Target, a FixH family protein from Myxococcota (possibly a single domain of it): MRPLRLFVVLLLGCACDGAASPATEDDDASEAASSGEAPRGCELESRADAYALGMQKQGESITVAFIDAMPAPPARGDNTWRVRVHDGDGVALADATLSVDPFMPDHQHGTSIATHVVATDTPGEYELSPVNLFMPGLWDVTIGIEDEGRTDAVVFRFCVDP

Starting design, a 63-residue minibinder: LPEYYRYYRDDPPALLAFLAQQMYRHGDRLSRENREVLRRIYRRHPELFRRDPSFRYLLRQIQ

This is the structural model for those sequences.
């Protein structure tokens, strides 16, 4: 396990990487990795969940269910998720505190881009944005839940393409 | 070469993750300076790109 993950993604990006110009090469051939010779990325990733609307995960006692995802399925870059959070009796947890921690287990890092969590007008429903998955590959996205002094967590696993 | 390269030259996967983050932050493009770092990592560690699709996609920046 590499403790340097926070160090890499902690670089606030405040270091200017210099001027970036779009399409600096005017006629470079596409890498042969254009889908004709499909990269072996997510096609072989058996650890990933298959995204489906309404999919859910249960921690010790708290359940988190997807209500919506934009884009759907989750993609490289910024994602917006809406989730419903309820207890073992199906009671919506309207006043829960959620955290979102995307992490790449194969690269031992997460993202430096924090997710904002906003309760919607529907009790127990929360909007999570951005959920940042800046790099292609497998992401374990841990949603931590605190409710009335109790803590729980679920992990959604998505593999995102380039 | 930029200062971050000298600090992290012994951790190429971390450098590549940083470059991927810079690509994301800047419209899927790398600066000339960051492309030079990517080329150097590729020359020294081509196996990282061969074995890992998460790093391989960066190579379009130096084609």
């Amino acid at each position: 396990m590499r403790p340097l993950r926070l160090f890499v993604v902690l670089l606030l990006g405040c270091a200017c990487d210099g001027a970036a110009s779009p399409a600096t090469e005017d006629d470079d051939a596409s890498e042969a990795a254009s889908s004709g010779e499909a990269p072996r990325g997510c096609e072989l990733e058996s650890r990933a969940d298959a995204y489906a609307l309404g999919m859910q995960k249960q921690g010790e006692s708290i359940t988190v269910a997807f209500i919506d995802a934009m884009p759907a399925p989750p993609a490289r870059g910024d994602n917006t998720w809406r989730v419903r959070v309820h207890d073992g009796d199906g009671v919506a947890l309207a006043d829960a505190t959620l955290s979102v921690d995307p992490f790449m287990p194969d690269h031992q890092h997460g993202t430096s881009i924090a997710t904002h969590v906003v309760a919607t007008d529907t009790p127990g429903e929360y909007e999570l944005s951005p959920v940042n998955l800046f790099m292609p590959g497998l992401w374990d996205v841990t949603i931590g839940i605190e409710d009335e002094g109790r803590t729980d967590a679920v992990v959604f696993r998505f593999c995102v393409d380039p | 070469l930029p200062e971050y390269y000298r600090y992290y030259r012994d951790d190429p996967p971390a450098l590549l993750a940083f470059l991927a983050q810079q690509m994301y932050r800047h419209g899927d493009r790398l600066s000339r300076e960051n492309r030079e770092v990517l080329r150097r990592i590729y020359r020294r560690h081509p196996e990282l790109f061969r074995r890992d699709p998460s790093f391989r996609y960066l190579l379009r920046q130096i084609q």

The site lay mostly on target loops, with Asp78 contributed by a strand. It combined the nonpolar residues Phe134, Met135 and Pro136 with polar and charged ones, including Arg76, His107, His109 and Ser112.

Along the binder's helix 2, Ala17 lay against target His109, Ala20 against Phe134 and Met135, and Tyr24 against Gly77, Asp78, Ile113 and Phe134. Binder Gln21 and Arg25 hydrogen-bonded to target Ser112, and binder Asp28 formed a salt bridge with target Arg76. A second binder segment, loop residue Asp52 and helix 5, met target Gly41, His107, Met135, Pro136 and Pro162.

Each variant carried one swap in the parent, the best design up to that point. All structures and outcomes were computed rather than measured, and real binding may differ.

With p.Ser54Asp, computed binding went down sharply. In the parent, this helix 5 serine hydrogen-bonded to the backbone of target Pro136, whereas the variant could not be placed reliably on the target. Aspartate is larger, charged and lacks the hydroxyl donor, so it probably could not keep that bond.

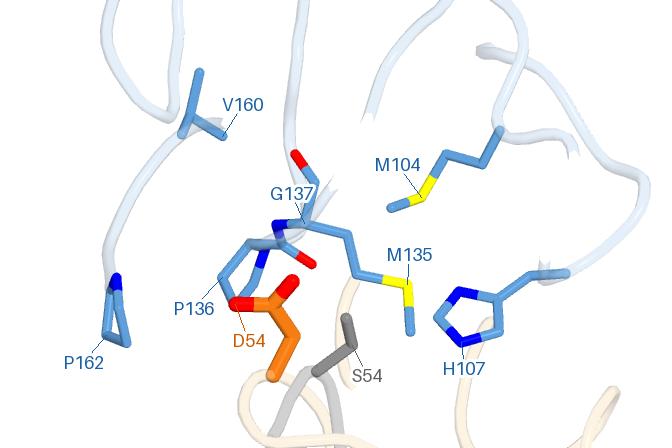
Close-up of p.Ser54Asp on the parent's pose, with the old side chain gray, the new one orange and target residues, including His107, Met135 and Pro136, blue. Throughout, dashed lines are the polar contacts of just the one model drawn; the description keeps to bonds found in a majority of the models.

The swap p.Leu59Tyr also sent computed binding far down. Binder Leu59, in helix 5, had no consistent target contact, so no lost interaction explained why the pose became uncertain. The bulkier ring may have disturbed the binder's own packing.

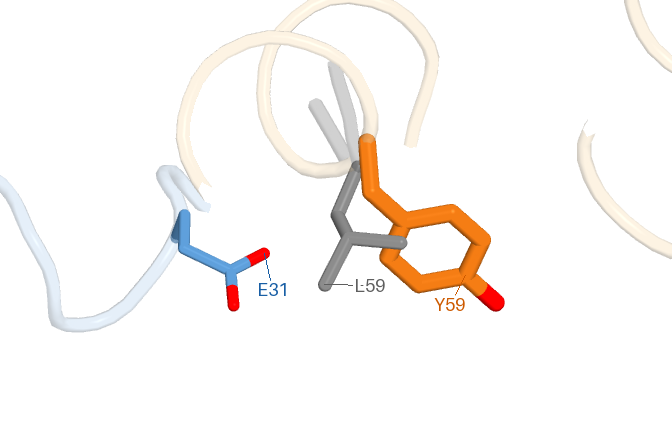
The p.Leu59Tyr swap on the parent's pose, with target Glu31.

For p.Phe55Ile, computed binding went down, though less steeply. The helix 5 phenylalanine had rested against target His107 and Met135, and with isoleucine no dependable pose emerged. A flat aromatic ring likely covered those side chains better than a shorter, branched group.

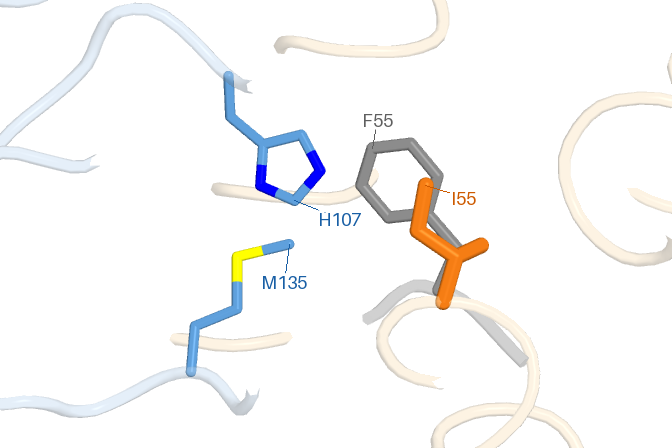
Target His107 and Met135 beside p.Phe55Ile, overlaid on the parent's pose.

With p.Ala17Ile, computed binding went up, and this variant became the parent. Alanine in helix 2 had reached only target His109, while isoleucine also reached Phe134 and Met135. The binder shifted and its Gln21 lost the hydrogen bond to target Ser112, but the added nonpolar packing apparently outweighed that loss.

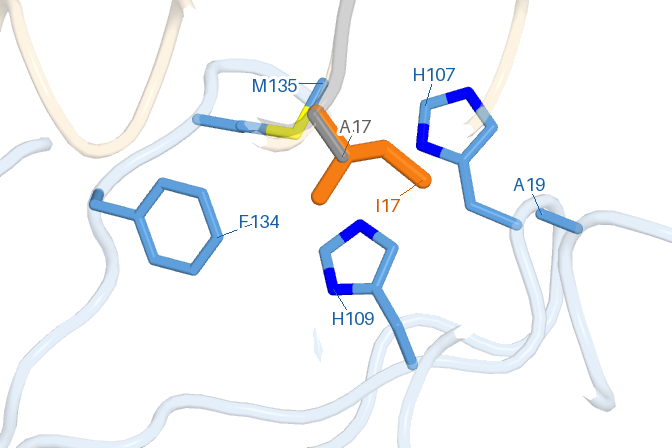
The p.Ala17Ile swap with target His109, Phe134 and Met135, the old binder overlaid on the new pose.

Repeated in the Ile17 parent, p.Ser54Asp again drove computed binding far down. The serine had still been bonded to the backbone of target Pro136, and aspartate again left the placement unresolved. Better packing on helix 2 evidently could not compensate.

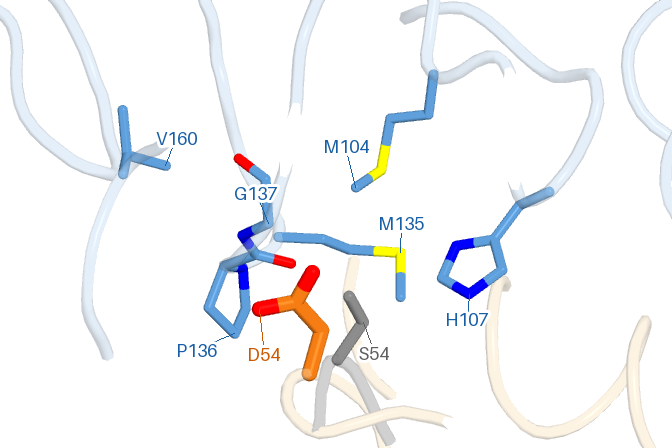
The p.Ser54Asp swap on the Ile17 parent's pose, with target Met104, His107 and Pro136.

After p.Asp11Leu, computed binding fell a long way. Binder Asp11 sat in a loop with no regular target partner, yet the variant had no trustworthy pose. The contacts did not explain this, although a hydrophobic residue may have suited the loop poorly.

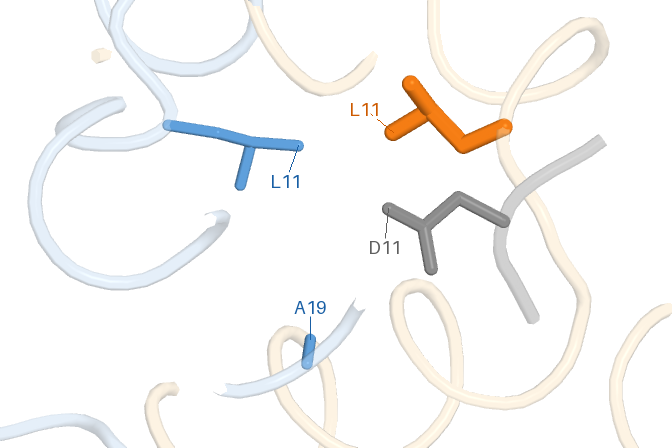
Target Leu11 and Ala19 with the binder swap p.Asp11Leu, on the parent's pose.

The swap p.Glu47Asp left computed binding about level, and the parent was retained. The pose moved, but neither residue at this helix 4 position held a contact with the target. Shortening the side chain while keeping its charge seemed to matter little.

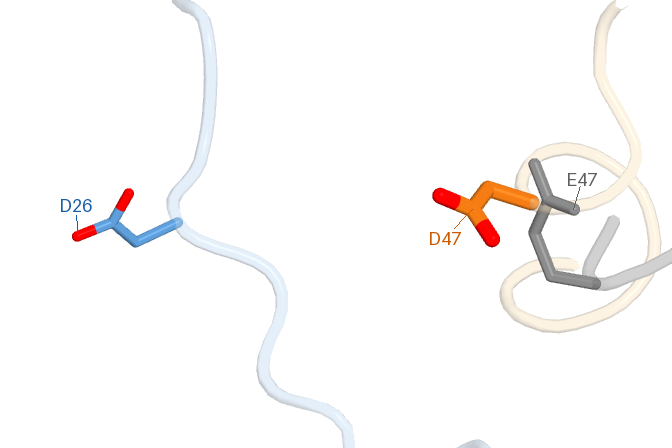
Close-up of p.Glu47Asp with target Asp26.

With p.Ser54Val, computed binding dropped steeply and the complex could not be modelled with confidence. Valine is uncharged, so charge alone could not account for the losses at this position. Like aspartate, it is bulkier than serine and lacks the hydroxyl suited to bonding with the backbone of target Pro136.

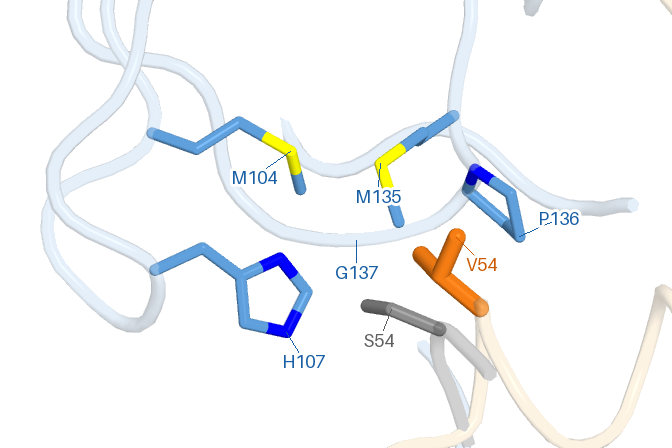
The p.Ser54Val swap on the parent's pose, among target His107, Met135, Pro136 and Gly137.

For p.Asp11Ser, computed binding went far down, again without a reliable pose. A small polar residue had now fared like leucine at a position with no steady target contact. This suggested a need for the aspartate itself, perhaps for its charge or for stabilizing the loop leading into helix 2.

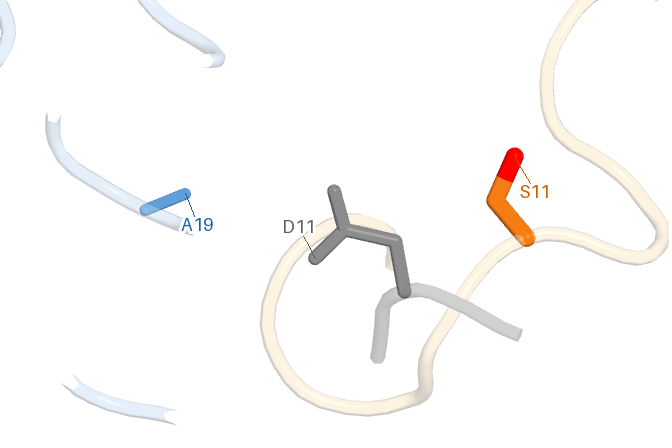
Target Ala19 with p.Asp11Ser, overlaid on the parent's pose.

The swap p.Asp52Asn brought computed binding down sharply. In the parent, this loop aspartate hydrogen-bonded to target His107 and lay against it, whereas asparagine only grazed it. The pose shifted and binder Ser54 picked up both kinds of contact with His107, without making up the loss. Since aspartate and asparagine are similar in size, the histidine probably favored the charged carboxylate over a neutral amide.

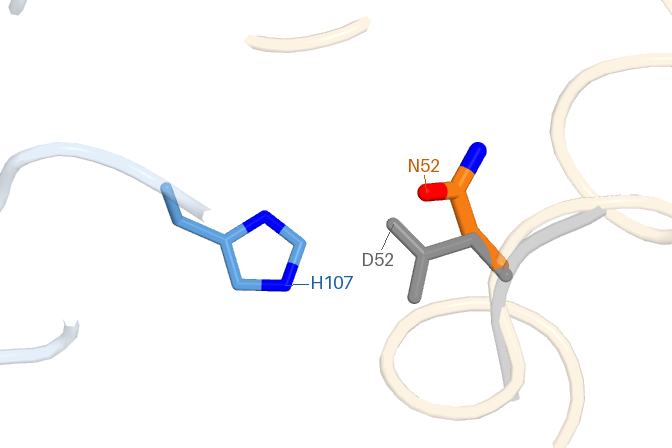
The p.Asp52Asn swap beside target His107, the old binder overlaid on the new pose.

With p.Tyr57Ile, computed binding went down by a wide margin. The helix 5 tyrosine had spanned target Arg76, Pro136 and Pro162, and its replacement left the docking uncertain. Aromatic rings pack well against prolines, and isoleucine likely lacked the reach to cover both.

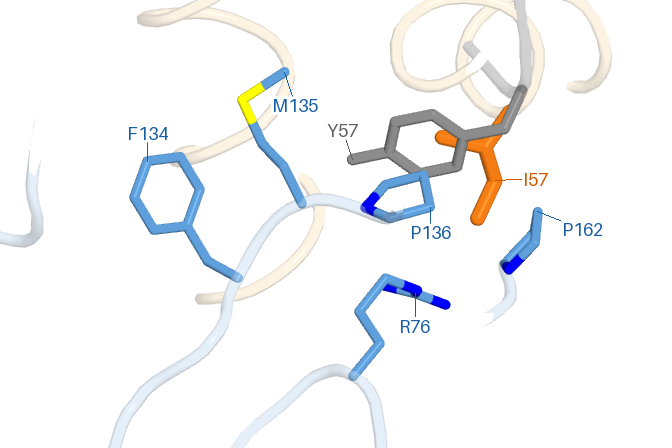
Target Arg76, Pro136 and Pro162 around p.Tyr57Ile, on the parent's pose.

After p.Ser54Tyr, computed binding fell heavily, and no convincing pose was found. Tyrosine has a hydroxyl, but at the far end of a large ring, presumably out of position for the backbone of target Pro136. Together with aspartate and valine, it pointed to a need for a small hydrogen-bond donor.

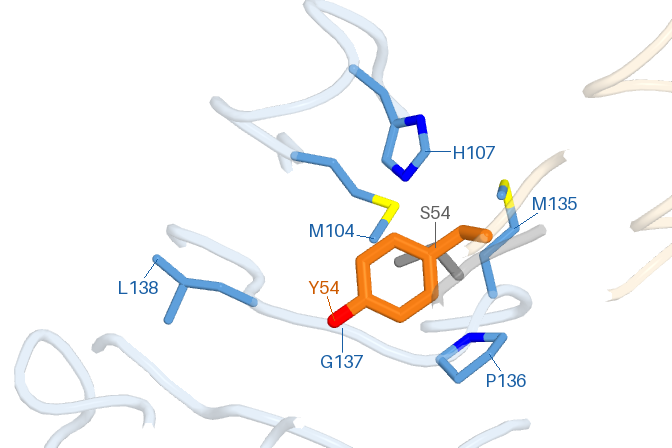
Close-up of p.Ser54Tyr with target Met104, His107, Pro136 and Leu138.

The swap p.Asn34Asp sent computed binding up and was carried forward with Ile17. Neither residue at this helix 3 position made a lasting target contact, but the pose shifted and binder Gln21 regained its hydrogen bond to target Ser112. The benefit was probably indirect, and the contacts did not show how it arose.

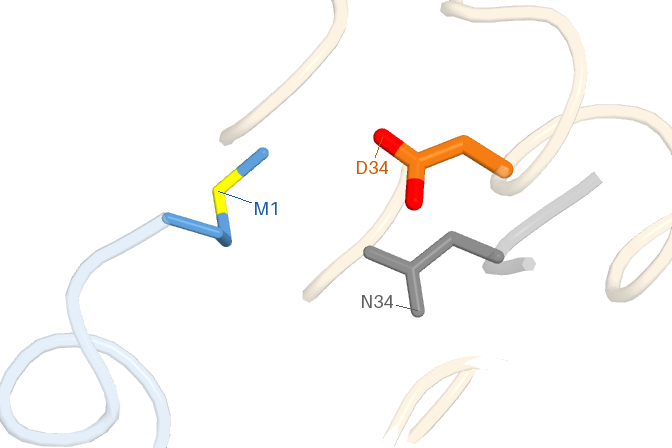
Close-up of p.Asn34Asp with target Met1.

With p.Tyr24Asp, computed binding went up, giving a new parent. The helix 2 tyrosine had covered target Gly77, Asp78, Ile113 and Phe134 and hydrogen-bonded to Asp78. Aspartate kept the Phe134 contact and formed a hydrogen bond to target Asn132, although it sat close to the like charge of Asp78. As the pose shifted, binder Arg25 gained a salt bridge with target Asp78. Removing the ring may have given the arginine access, and the new polar pairs plausibly outweighed both the repulsion and the lost packing.

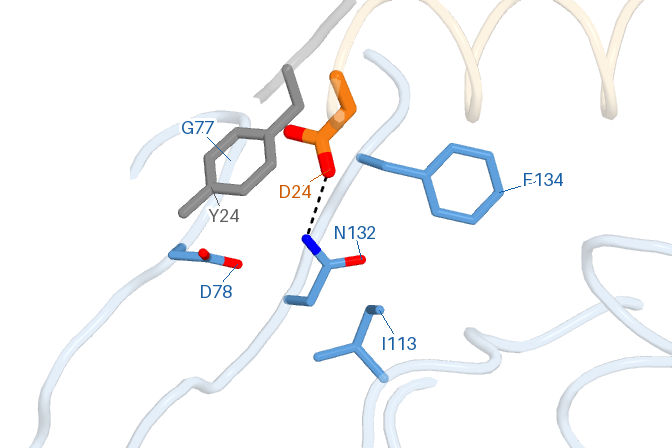
The p.Tyr24Asp swap among target Gly77, Asp78, Ile113, Asn132 and Phe134.

For p.Arg60Met, computed binding was essentially unchanged, and the swap was not kept. The helix 5 arginine only brushed target Pro162 in this parent, and methionine found no steady partner in the shifted pose. There seemed to be little to lose here.

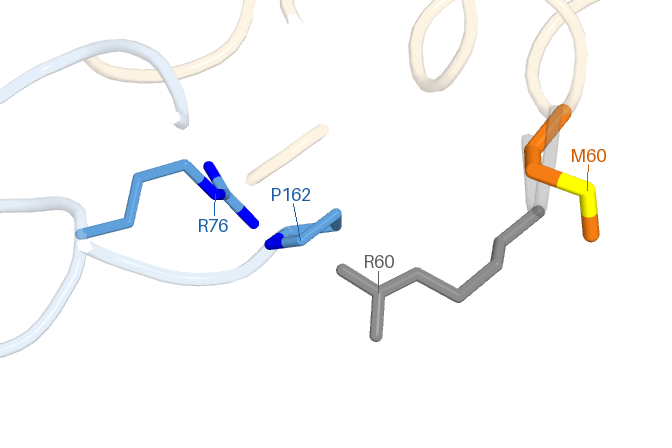
Target Arg76 and Pro162 with p.Arg60Met.

With p.Pro12Tyr, computed binding held roughly steady, so the parent stayed. Neither residue engaged the target from this spot at the start of helix 2. The binder moved and its Gln21 lost the hydrogen bond to target Ser112, suggesting that this bond alone was not decisive.

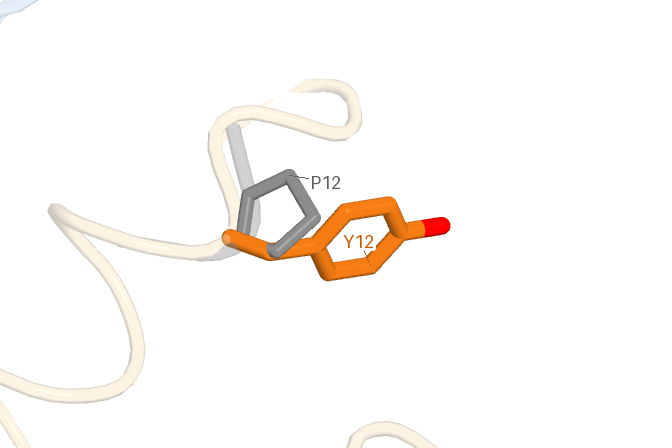
The p.Pro12Tyr swap, the old binder overlaid on the new pose, with no target residue near enough to draw.

The swap p.Tyr8Phe made no clear difference to computed binding and was not adopted. The helix 1 tyrosine had no consistent target contact, while phenylalanine, in a shifted pose, lay against target Arg5, Leu6 and Phe7. These N-terminal residues were outside the main site, and touching them apparently added little.

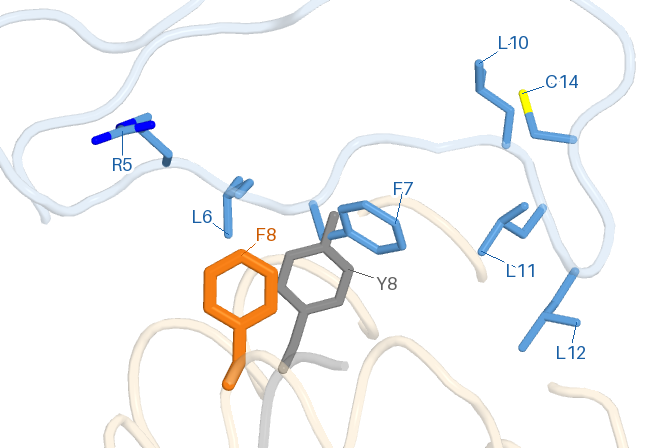
Close-up of p.Tyr8Phe with target Arg5, Leu6 and Phe7.

The best design overall combined p.Ala17Ile, p.Tyr24Asp and p.Asn34Asp. Its computed binding was far above that of the start, and its interface was predicted with confidence.

Final design: LPEYYRYYRDDPPALLIFLAQQMDRHGDRLSREDREVLRRIYRRHPELFRRDPSFRYLLRQIQ

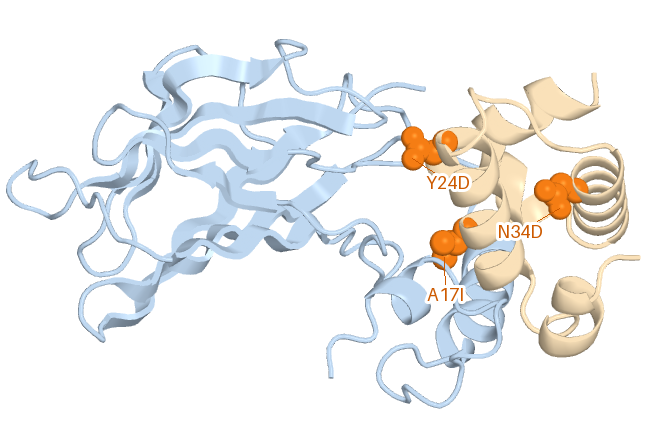
The whole final complex, with the target pale blue, the binder pale orange and the changed side chains Ile17, Asp24 and Asp34 as orange spheres.

The predictions favored a binder that covered target Phe134 and Met135 with nonpolar side chains and paired with the polar groups around them. On helix 2, that meant isoleucine rather than alanine at position 17, and aspartate rather than tyrosine at 24, bonding to target Asn132 while binder Arg25 paired with target Asp78. Binder Ala20, Gln21 and Asp28 also sat in the interface but were never varied.

In the binder's second segment, the predictions favored a carboxylate at 52 for target His107, a small hydroxyl at 54 for the backbone of target Pro136, and aromatic rings at 55 and 57 for the target's histidine, methionine and proline surfaces. They disfavored a neutral amide at 52, larger residues at 54 and isoleucine in place of either ring. Away from the interface, they preferred aspartate at binder positions 11 and 34 and leucine over tyrosine at 59, so a lack of target contacts did not make a position safe to swap.